Interviewer: How does a binder cover exposed methionines and aromatic rings when charged side chains lie right beside them? That is the problem at this site on a thioredoxin-like protein.

The target is: MSYMLGHLHNGWQVDQAILSEEDRVVVIRFGHDWDPTCMKMDEVLYSIAEKVKNFAVIYLVDITEVPDFNKMYELYDPCTVMFFFRNKHIMIDLGTGNNNKINWALEDKQEMIDIVETVYRGARKGRGLVVSPKDYSTKYRY

The starting minibinder, 82 residues long, is: MSREEILEEFRKYFKEEVGDLSEKEIEKMADFFLYVSKNFSNATDEVFFFLVFKYFYRKFGDRLDEDSLYKFILRQRAKVRQ

This is the structural model for those sequences.
Amino acid sequence: MSYMLGHLHNGWQVDQAILSEEDRVVVIRFGHDWDPTCMKMDEVLYSIAEKVKNFAVIYLVDITEVPDFNKMYELYDPCTVMFFFRNKHIMIDLGTGNNNKINWALEDKQEMIDIVETVYRGARKGRGLVVSPKDYSTKYRY
Amino acid sequence: MSREEILEEFRKYFKEEVGDLSEKEIEKMADFFLYVSKNFSNATDEVFFFLVFKYFYRKFGDRLDEDSLYKFILRQRAKVRQ
Repeated sequence: MSYMLGHLHNGWQVDQAILSEEDRVVVIRFGHDWDPTCMKMDEVLYSIAEKVKNFAVIYLVDITEVPDFNKMYELYDPCTVMFFFRNKHIMIDLGTGNNNKINWALEDKQEMIDIVETVYRGARKGRGLVVSPKDYSTKYRY
Repeated sequence: MSREEILEEFRKYFKEEVGDLSEKEIEKMADFFLYVSKNFSNATDEVFFFLVFKYFYRKFGDRLDEDSLYKFILRQRAKVRQ
């Protein structure tokens, strides 16, 4: 039994992972394995990986090892999760004003499953933007 | 179980499995293990190992026997929880 999610170690591997999946969502966590926010997110991602394996695959990317996407995707938060389907970045309206990514530690396993499934269903229909089943706009901001 | 006891166990295990490591590296690994133990105390053994192992695997790669490390880490987890 593997105790790991897949790691991608350079920009080429990231591109290939996104290209290689014909019928699954590619979920990528950008950050650092040692970061506290990433560890909270990674606990959720690891816990759901088996449940979503028929429609998603999950990879971890270290943003220092693989800096290729930092500027393009504005990977300035400690933890970023993005979704890709058939070589396209799939946006999701979470109610936060940032449709490009999840940039906080979403700690609820079922909420993450629901998000990944929503991305999958929308992307299969040819949509580049889906709407999250839950609204996350209630987060405090200054 | 004290930080010094965990350090001694880590020193013994990793020197045998991967060879010479500096005392600073052993301290970093033990302190990371203790951090995960404190902050993810309710995680299942499998999740706990995943969080710790991905950090160690990045440092050592194929030099680590995954099953041996799993048993070692969970033994230390059990001692810390006592």

Designer: The structures and binding effects are all computed estimates, untested by experiment. Each candidate is compared with the parent, the best design so far. Changes are always in the binder, and the residues they touch are the target's.

Interviewer: Take Phe32Trp/Val47Gln/Tyr70Phe. Binder Phe32 rests on target Trp34 and Met39, Val47 on Glu43 and Tyr46, and Tyr70 on Tyr3. Better binder, worse, or equivalent?

Designer: Far worse, by prediction. No reliable bound arrangement emerges, so contacts cannot show which change is responsible.

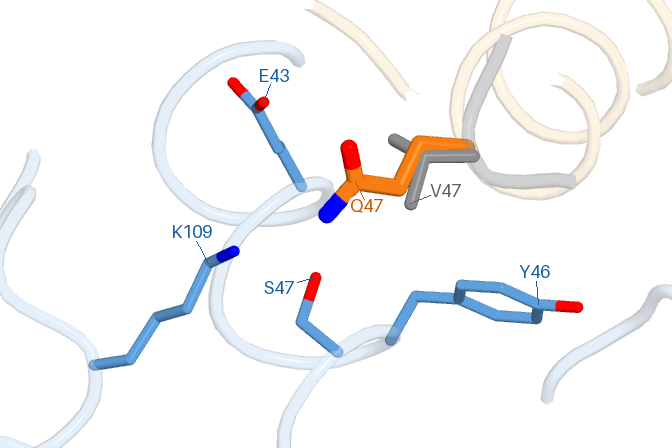
Val47Gln overlaid on the parent's pose near target Glu43 and Tyr46, with the old side chain gray, the new orange and target residues blue. The close-ups each come from a single predicted structure, whose polar contacts are dashed; only those that persist from model to model count as bonds in the text.

Interviewer: Val47Arg/Phe50Arg/Lys54Leu alters helix 3. Besides Val47, it replaces Phe50, which contacts target Met4, Leu5, Asp42, Tyr46 and Leu60, and Lys54, which touches Met4 and Asp33 and salt-bridges Asp42. Tighter, looser, or the same?

Designer: Much looser in the model, with no dependable placement. Putting charge into a largely hydrophobic patch may contribute.

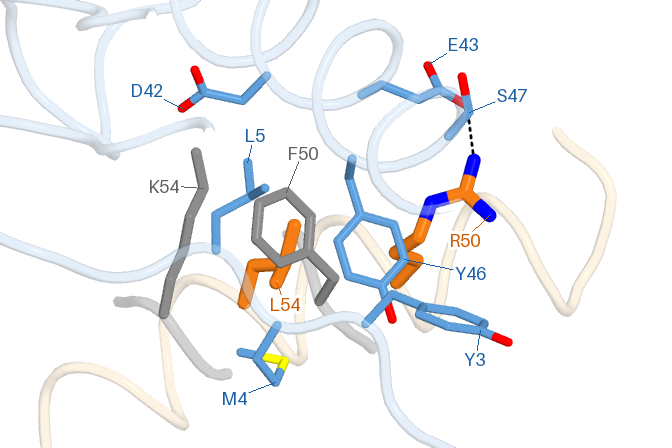
Phe50Arg/Lys54Leu beside target Met4, Leu5, Asp42 and Tyr46.

Interviewer: Phe40Val/Phe50Tyr/Lys54Ile revisits positions 50 and 54 and adds loop residue Phe40, which covers target Met39, Lys40 and Glu43. Would binding remain the same?

Designer: No, it is predicted to fall sharply. The pose is uncertain, and the changes cannot be judged separately.

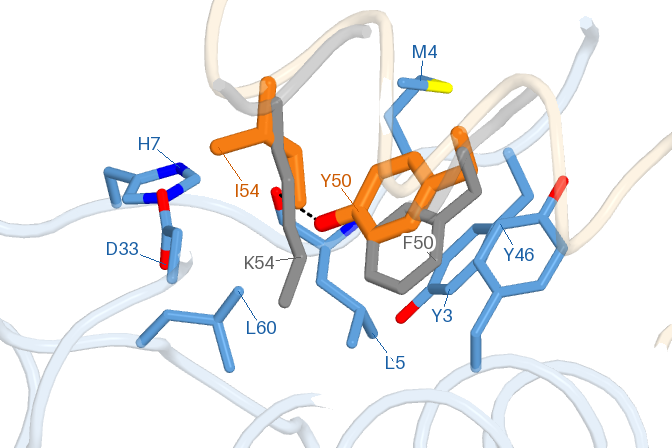
Phe50Tyr/Lys54Ile near target Met4, His7, Asp33 and Tyr46.

Interviewer: Evaluate Phe40Asn alone, replacing that ring over target Met39.

Designer: A worse predicted binder, without a convincing pose. A small amide probably cannot replace the ring's packing against methionine and the carbon stretches of lysine and glutamate.

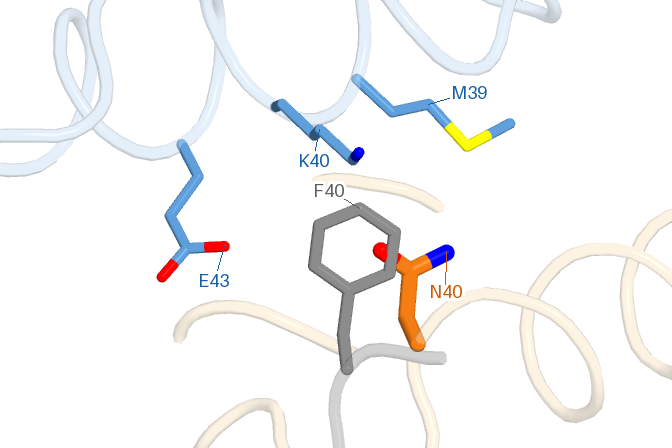
Phe40Asn facing target Met39, Lys40 and Glu43.

Interviewer: Your verdict on Lys54Asn? The lysine pairs with target Asp42 and also lies near Arg29.

Designer: Tighter in the model, so this becomes the parent. Asn54 rests against target Asp33. Removing a long, positive side chain near Arg29 apparently outweighs losing the salt bridge.

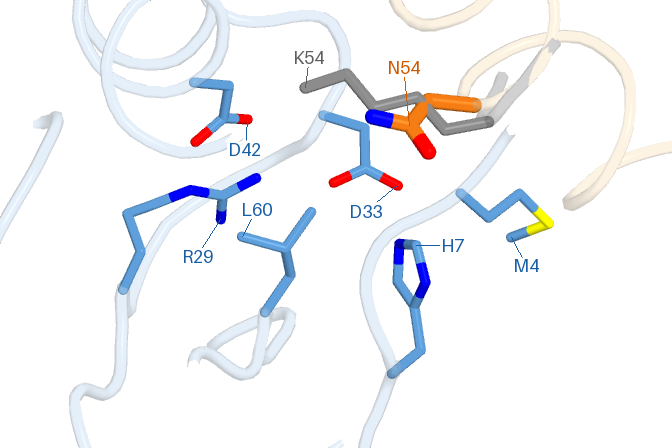
Lys54Asn among target Arg29, Asp33 and Asp42.

Interviewer: Would Arg58Tyr/Glu66Arg leave binding unchanged? Binder Arg58 touches target Asp62 and salt-bridges Glu65, while Glu66, in helix 4, touches Tyr3.

Designer: No, predicted binding decreases. Tyr58 lies against Glu65, and Arg66 touches Met1 and hydrogen-bonds to Tyr3, which binder Tyr70 no longer contacts. The new interactions may not repay the lost charge pair.

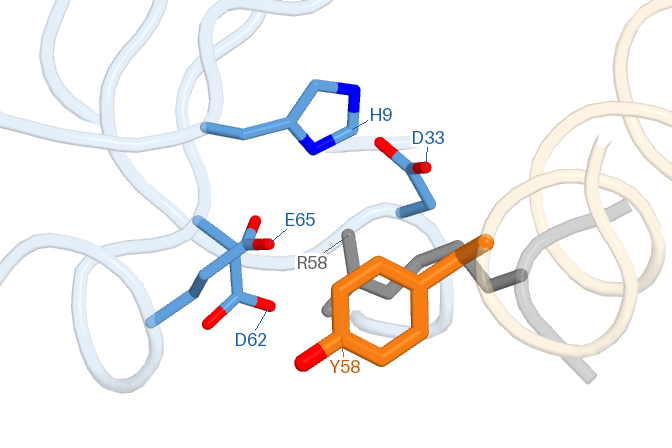
Arg58Tyr near target His9, Asp62 and Glu65.

Interviewer: How does Phe40His/Asp67Phe compare? Binder Phe40 covers the target's Met39 patch, and Asp67 only grazes Tyr3.

Designer: A far worse binder computationally, with no trustworthy pose. Histidine's polarity may suit that patch poorly, though Phe67 could also be responsible.

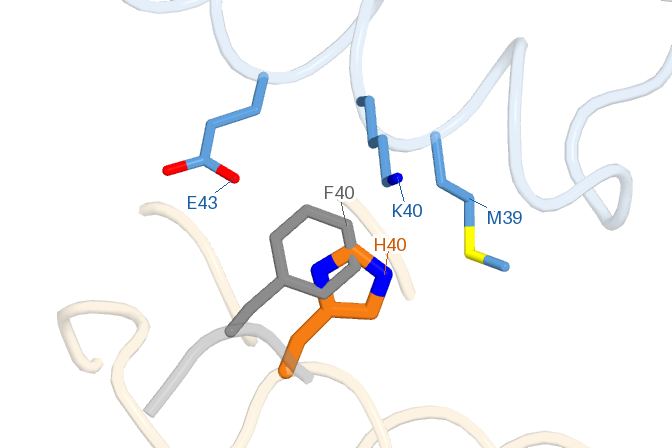
Phe40His beside target Met39, Lys40 and Glu43.

Interviewer: Phe50Gln replaces the ring lying among target Met4, Leu5, Asp42 and Tyr46. Tighter, looser, or the same?

Designer: Much looser, the model predicts. Gln50 hydrogen-bonds to the Tyr3 backbone and touches Tyr3, Met4 and Tyr46, but loses Leu5 and Asp42. A hydrogen bond seems a poor exchange for filling this hydrophobic space.

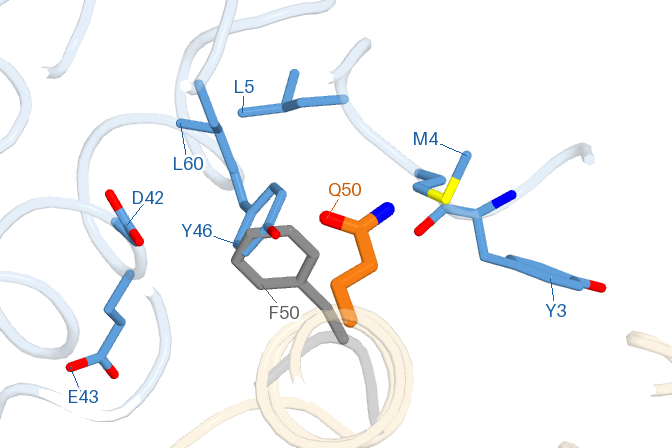
Phe50Gln among target Tyr3, Met4, Leu5 and Tyr46.

Interviewer: Consider Phe49Val/Tyr55Glu/Arg58Ser. These helix 3 residues contact target Tyr3, Trp34, and the acidic Asp62 and Glu65, respectively. Would binding hold steady?

Designer: No, it is expected to decrease. Val49 has no lasting contact, Glu55 still meets Trp34, and Ser58 merely brushes Asp33. Lost packing and the missing salt bridge could both matter.

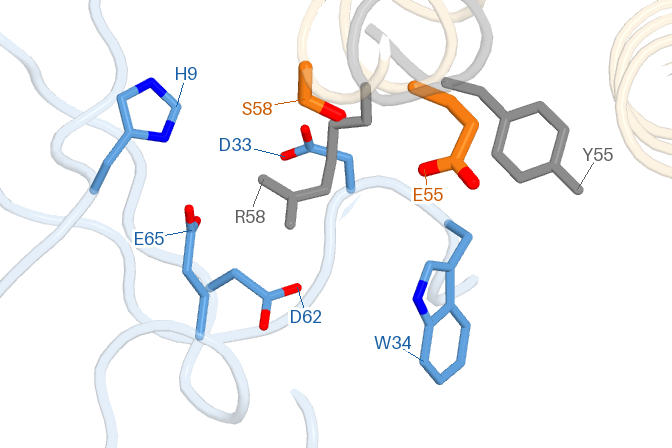
Tyr55Glu/Arg58Ser near target Asp33, Trp34, Asp62 and Glu65.

Interviewer: Evaluate Phe32Thr/Glu46Asp. Phe32, in helix 2, sits against target Trp34 and Met39, while Glu46 hardly reaches target Tyr46.

Designer: A far better predicted binder, and the new parent. Thr32 only grazes Met39, and Asp46 grazes Tyr3 and Tyr46. Elsewhere, binder Lys28 gains contact with Trp34, Phe50 reaches Leu60, and Asn54 hydrogen-bonds to His7. Smaller side chains may let the binder settle more closely, but neither change is isolated.

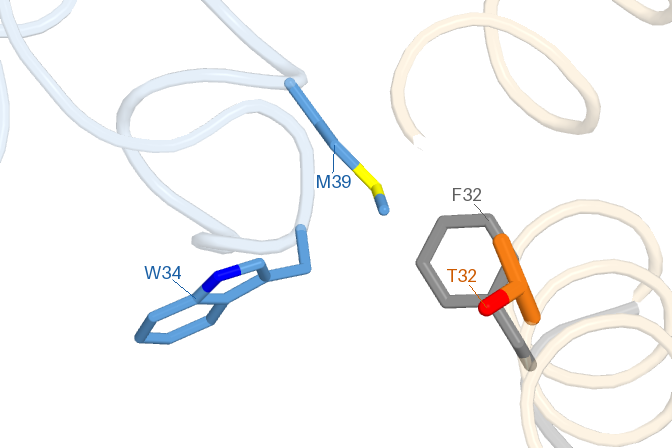
Phe32Thr beside target Trp34 and Met39.

Interviewer: Your verdict on Asp67Glu? The aspartate now hydrogen-bonds to target Tyr3.

Designer: About the same predicted binding, so the parent stays. Glu67 keeps the bond, although binder Glu66 loses its Tyr3 contact. Either acid seems able to reach.

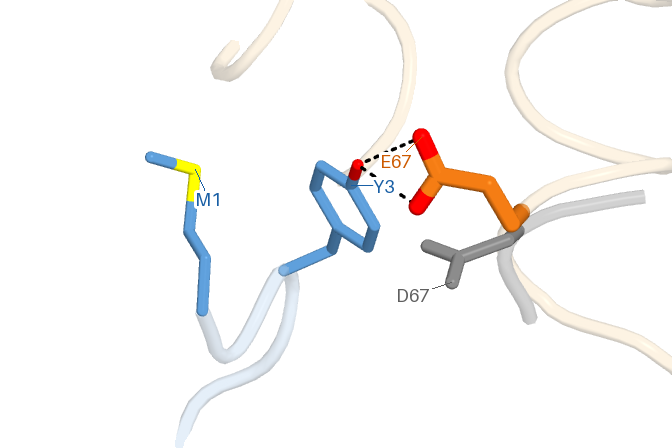
Asp67Glu near target Met1 and Tyr3.

Interviewer: With Phe49Tyr/Phe50Arg, would binding remain the same? Phe49 touches target Tyr3, and Phe50 occupies the patch around Leu5 and Leu60.

Designer: No, modelled binding decreases. Tyr49 retains Tyr3. Arg50 bonds to that residue's backbone and touches Met4 and Tyr46, but gives up Leu5, Asp42 and Leu60. The resemblance to glutamine here makes Arg50 the likelier cause, though neighboring contacts shift too.

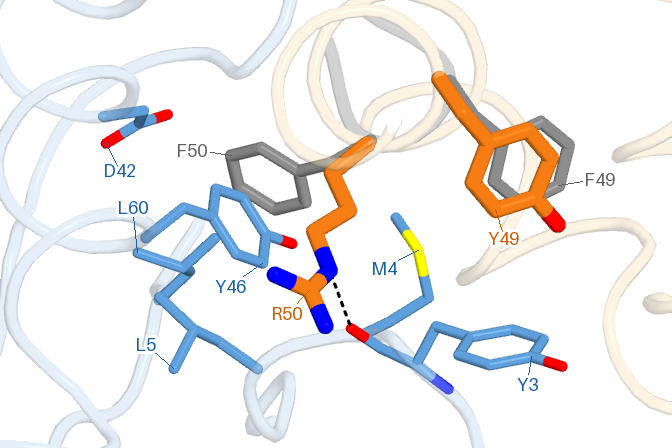
Phe49Tyr/Phe50Arg among target Tyr3, Met4, Tyr46 and Leu60.

Interviewer: Evaluate Glu25Leu/Asn54Ser/Ser68Lys. Asn54 touches target Met4 and hydrogen-bonds to His7, Asp33 and Asp42. The other positions make no consistent contact.

Designer: A better binder by prediction, and all three changes carry forward. Ser54 keeps the His7 and Asp33 bonds, while Leu25 and Lys68 remain out of contact. Binder Tyr55 gains a backbone hydrogen bond to Asp33, and nearby packing is both gained and lost. Serine may fit this polar spot more snugly, but its companions could contribute.

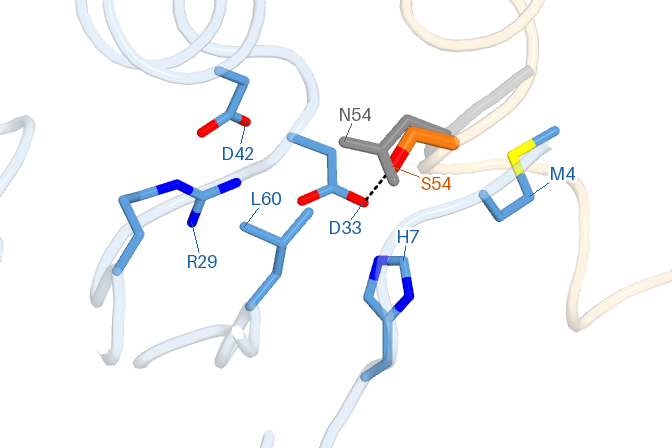
Asn54Ser among target His7, Asp33 and Asp42.

Interviewer: Val47Ile/Ser54Leu changes the valine on target Glu43 and Tyr46, and the serine bonded to His7 and Asp33. Tighter, looser, or the same?

Designer: Much looser in the prediction. Ile47 keeps its partners. Leu54 touches Met4, His7, Asp33 and Leu60 without the hydrogen bonds, and binder Phe50 loses Leu60. A bulky hydrophobic side chain probably crowds this spot while leaving polar groups unsatisfied.

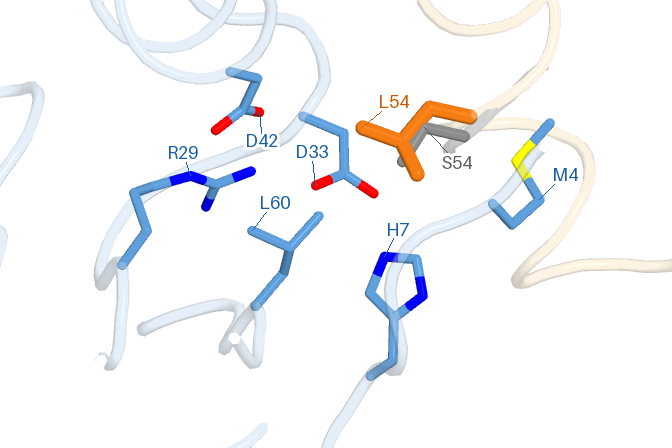
Ser54Leu near target Met4, His7, Asp33 and Leu60.

Interviewer: Binder Tyr55 lies against target Asp33 and Trp34. If Tyr55Phe were the only difference, would binding remain the same?

Designer: Yes, roughly, in the model, and the parent stays. Phe55 preserves the packing and the backbone bond to Asp33, suggesting the hydroxyl is dispensable.

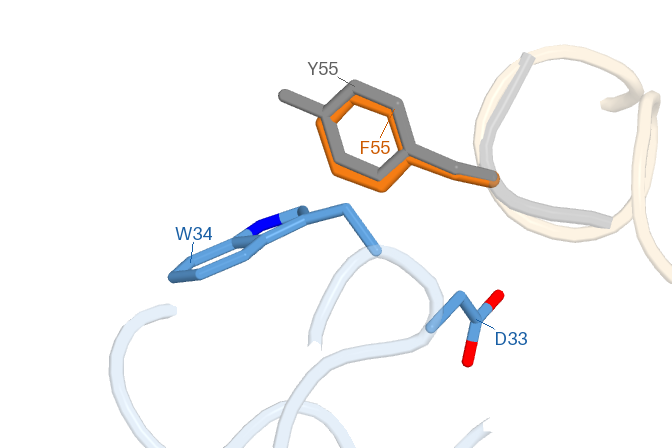
Tyr55Phe beside target Asp33 and Trp34.

Interviewer: Evaluate Lys59Val, at a helix 3 position without persistent target contact.

Designer: Essentially equivalent by prediction, and not kept. Valine makes no stable contact either, which probably explains it.

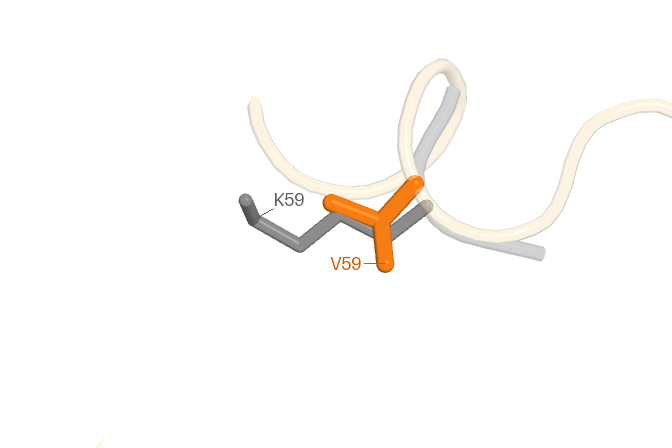
Lys59Val, with no target residue close enough to draw.

Interviewer: Your verdict on Glu66Lys/Arg81Lys? Glu66 touches target Tyr3, while Arg81 has no regular partner.

Designer: About the same computed binding, so neither is adopted. Lys66 still touches Tyr3, and Lys81 stays unengaged. That Tyr3 contact seems to depend little on charge.

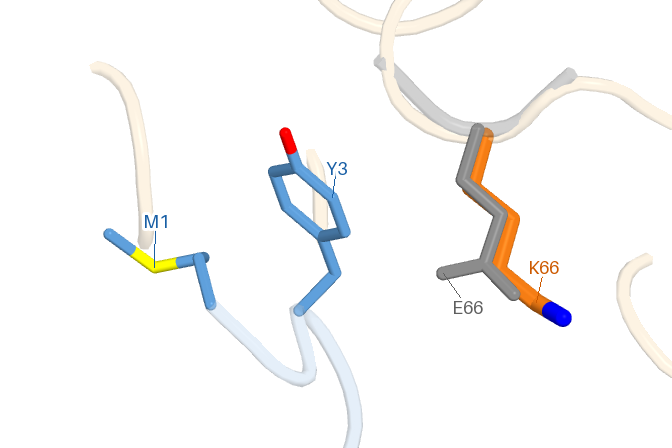
Glu66Lys near target Met1 and Tyr3.

Interviewer: Would Phe10Tyr/Thr44Asp/Tyr55Phe leave binding unchanged? Of these, only Tyr55 consistently meets the target, at Asp33 and Trp34.

Designer: No, it is predicted to decrease. Phe55 keeps its contacts, and Tyr10 and Asp44 gain none, but binder Ser54 loses its His7 bond amid other shifts. Since Tyr55Phe alone is neutral, the other changes may act indirectly, through the binder's shape.

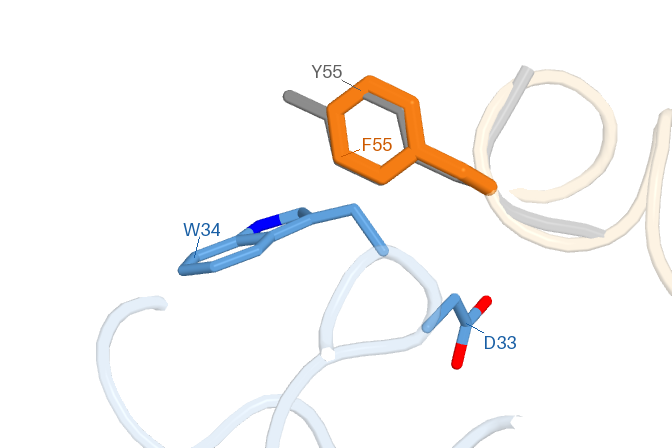
Tyr55Phe against target Asp33 and Trp34.

Interviewer: Evaluate Val52Ser/Asp67Glu/Leu69Ala. Asp67 hydrogen-bonds to target Tyr3, and the others lack lasting contacts.

Designer: About equivalent in the model, so the parent stands. Glu67 bonds to and leans on Tyr3, while Ser52 and Ala69 stay unengaged. Extra packing elsewhere brings no clear benefit, which the contacts do not explain.

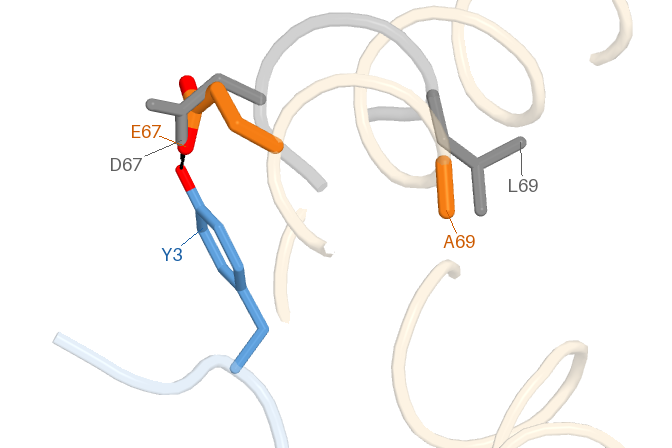
Asp67Glu/Leu69Ala with target Tyr3.

Interviewer: Which design comes out best overall?

Designer: The one carrying Glu25Leu/Phe32Thr/Glu46Asp/Lys54Ser/Ser68Lys. It is predicted to bind far better than the start, with a confidently modelled interface.

Its sequence is: MSREEILEEFRKYFKEEVGDLSEKLIEKMADTFLYVSKNFSNATDDVFFFLVFSYFYRKFGDRLDEDKLYKFILRQRAKVRQ

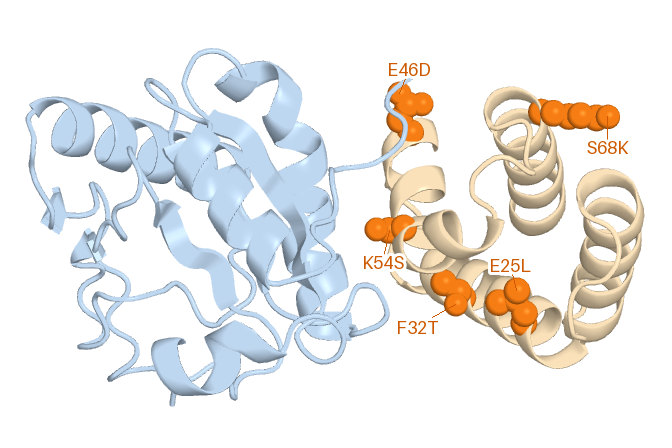
The final complex, with the target pale blue, the binder pale orange and side chains that differ from the start as orange spheres.

Interviewer: What does this target want from a binder?

Designer: The predictions favor hydrophobic packing beside a small polar residue, mostly along helix 3. Keep binder Phe50 against target Met4, Leu5, Tyr46 and Leu60, and Phe40 over Met39, supported by binder Tyr35, Val36, Val47 and Leu51. At position 54, they favor serine or asparagine, which can hydrogen-bond to target His7 and Asp33. The smaller Thr32 and Asp46 are favored as a pair.

Around the edge, binder position 55 accepts tyrosine or phenylalanine against target Trp34, and position 67 accepts either acid beside Tyr3, which binder Phe49 and Tyr70 also contact. Arg58 seems worth keeping opposite target Glu65, although it is never changed alone. The predictions argue against polar replacements for Phe40 or Phe50, and against lysine or a bulky hydrophobic side chain at position 54.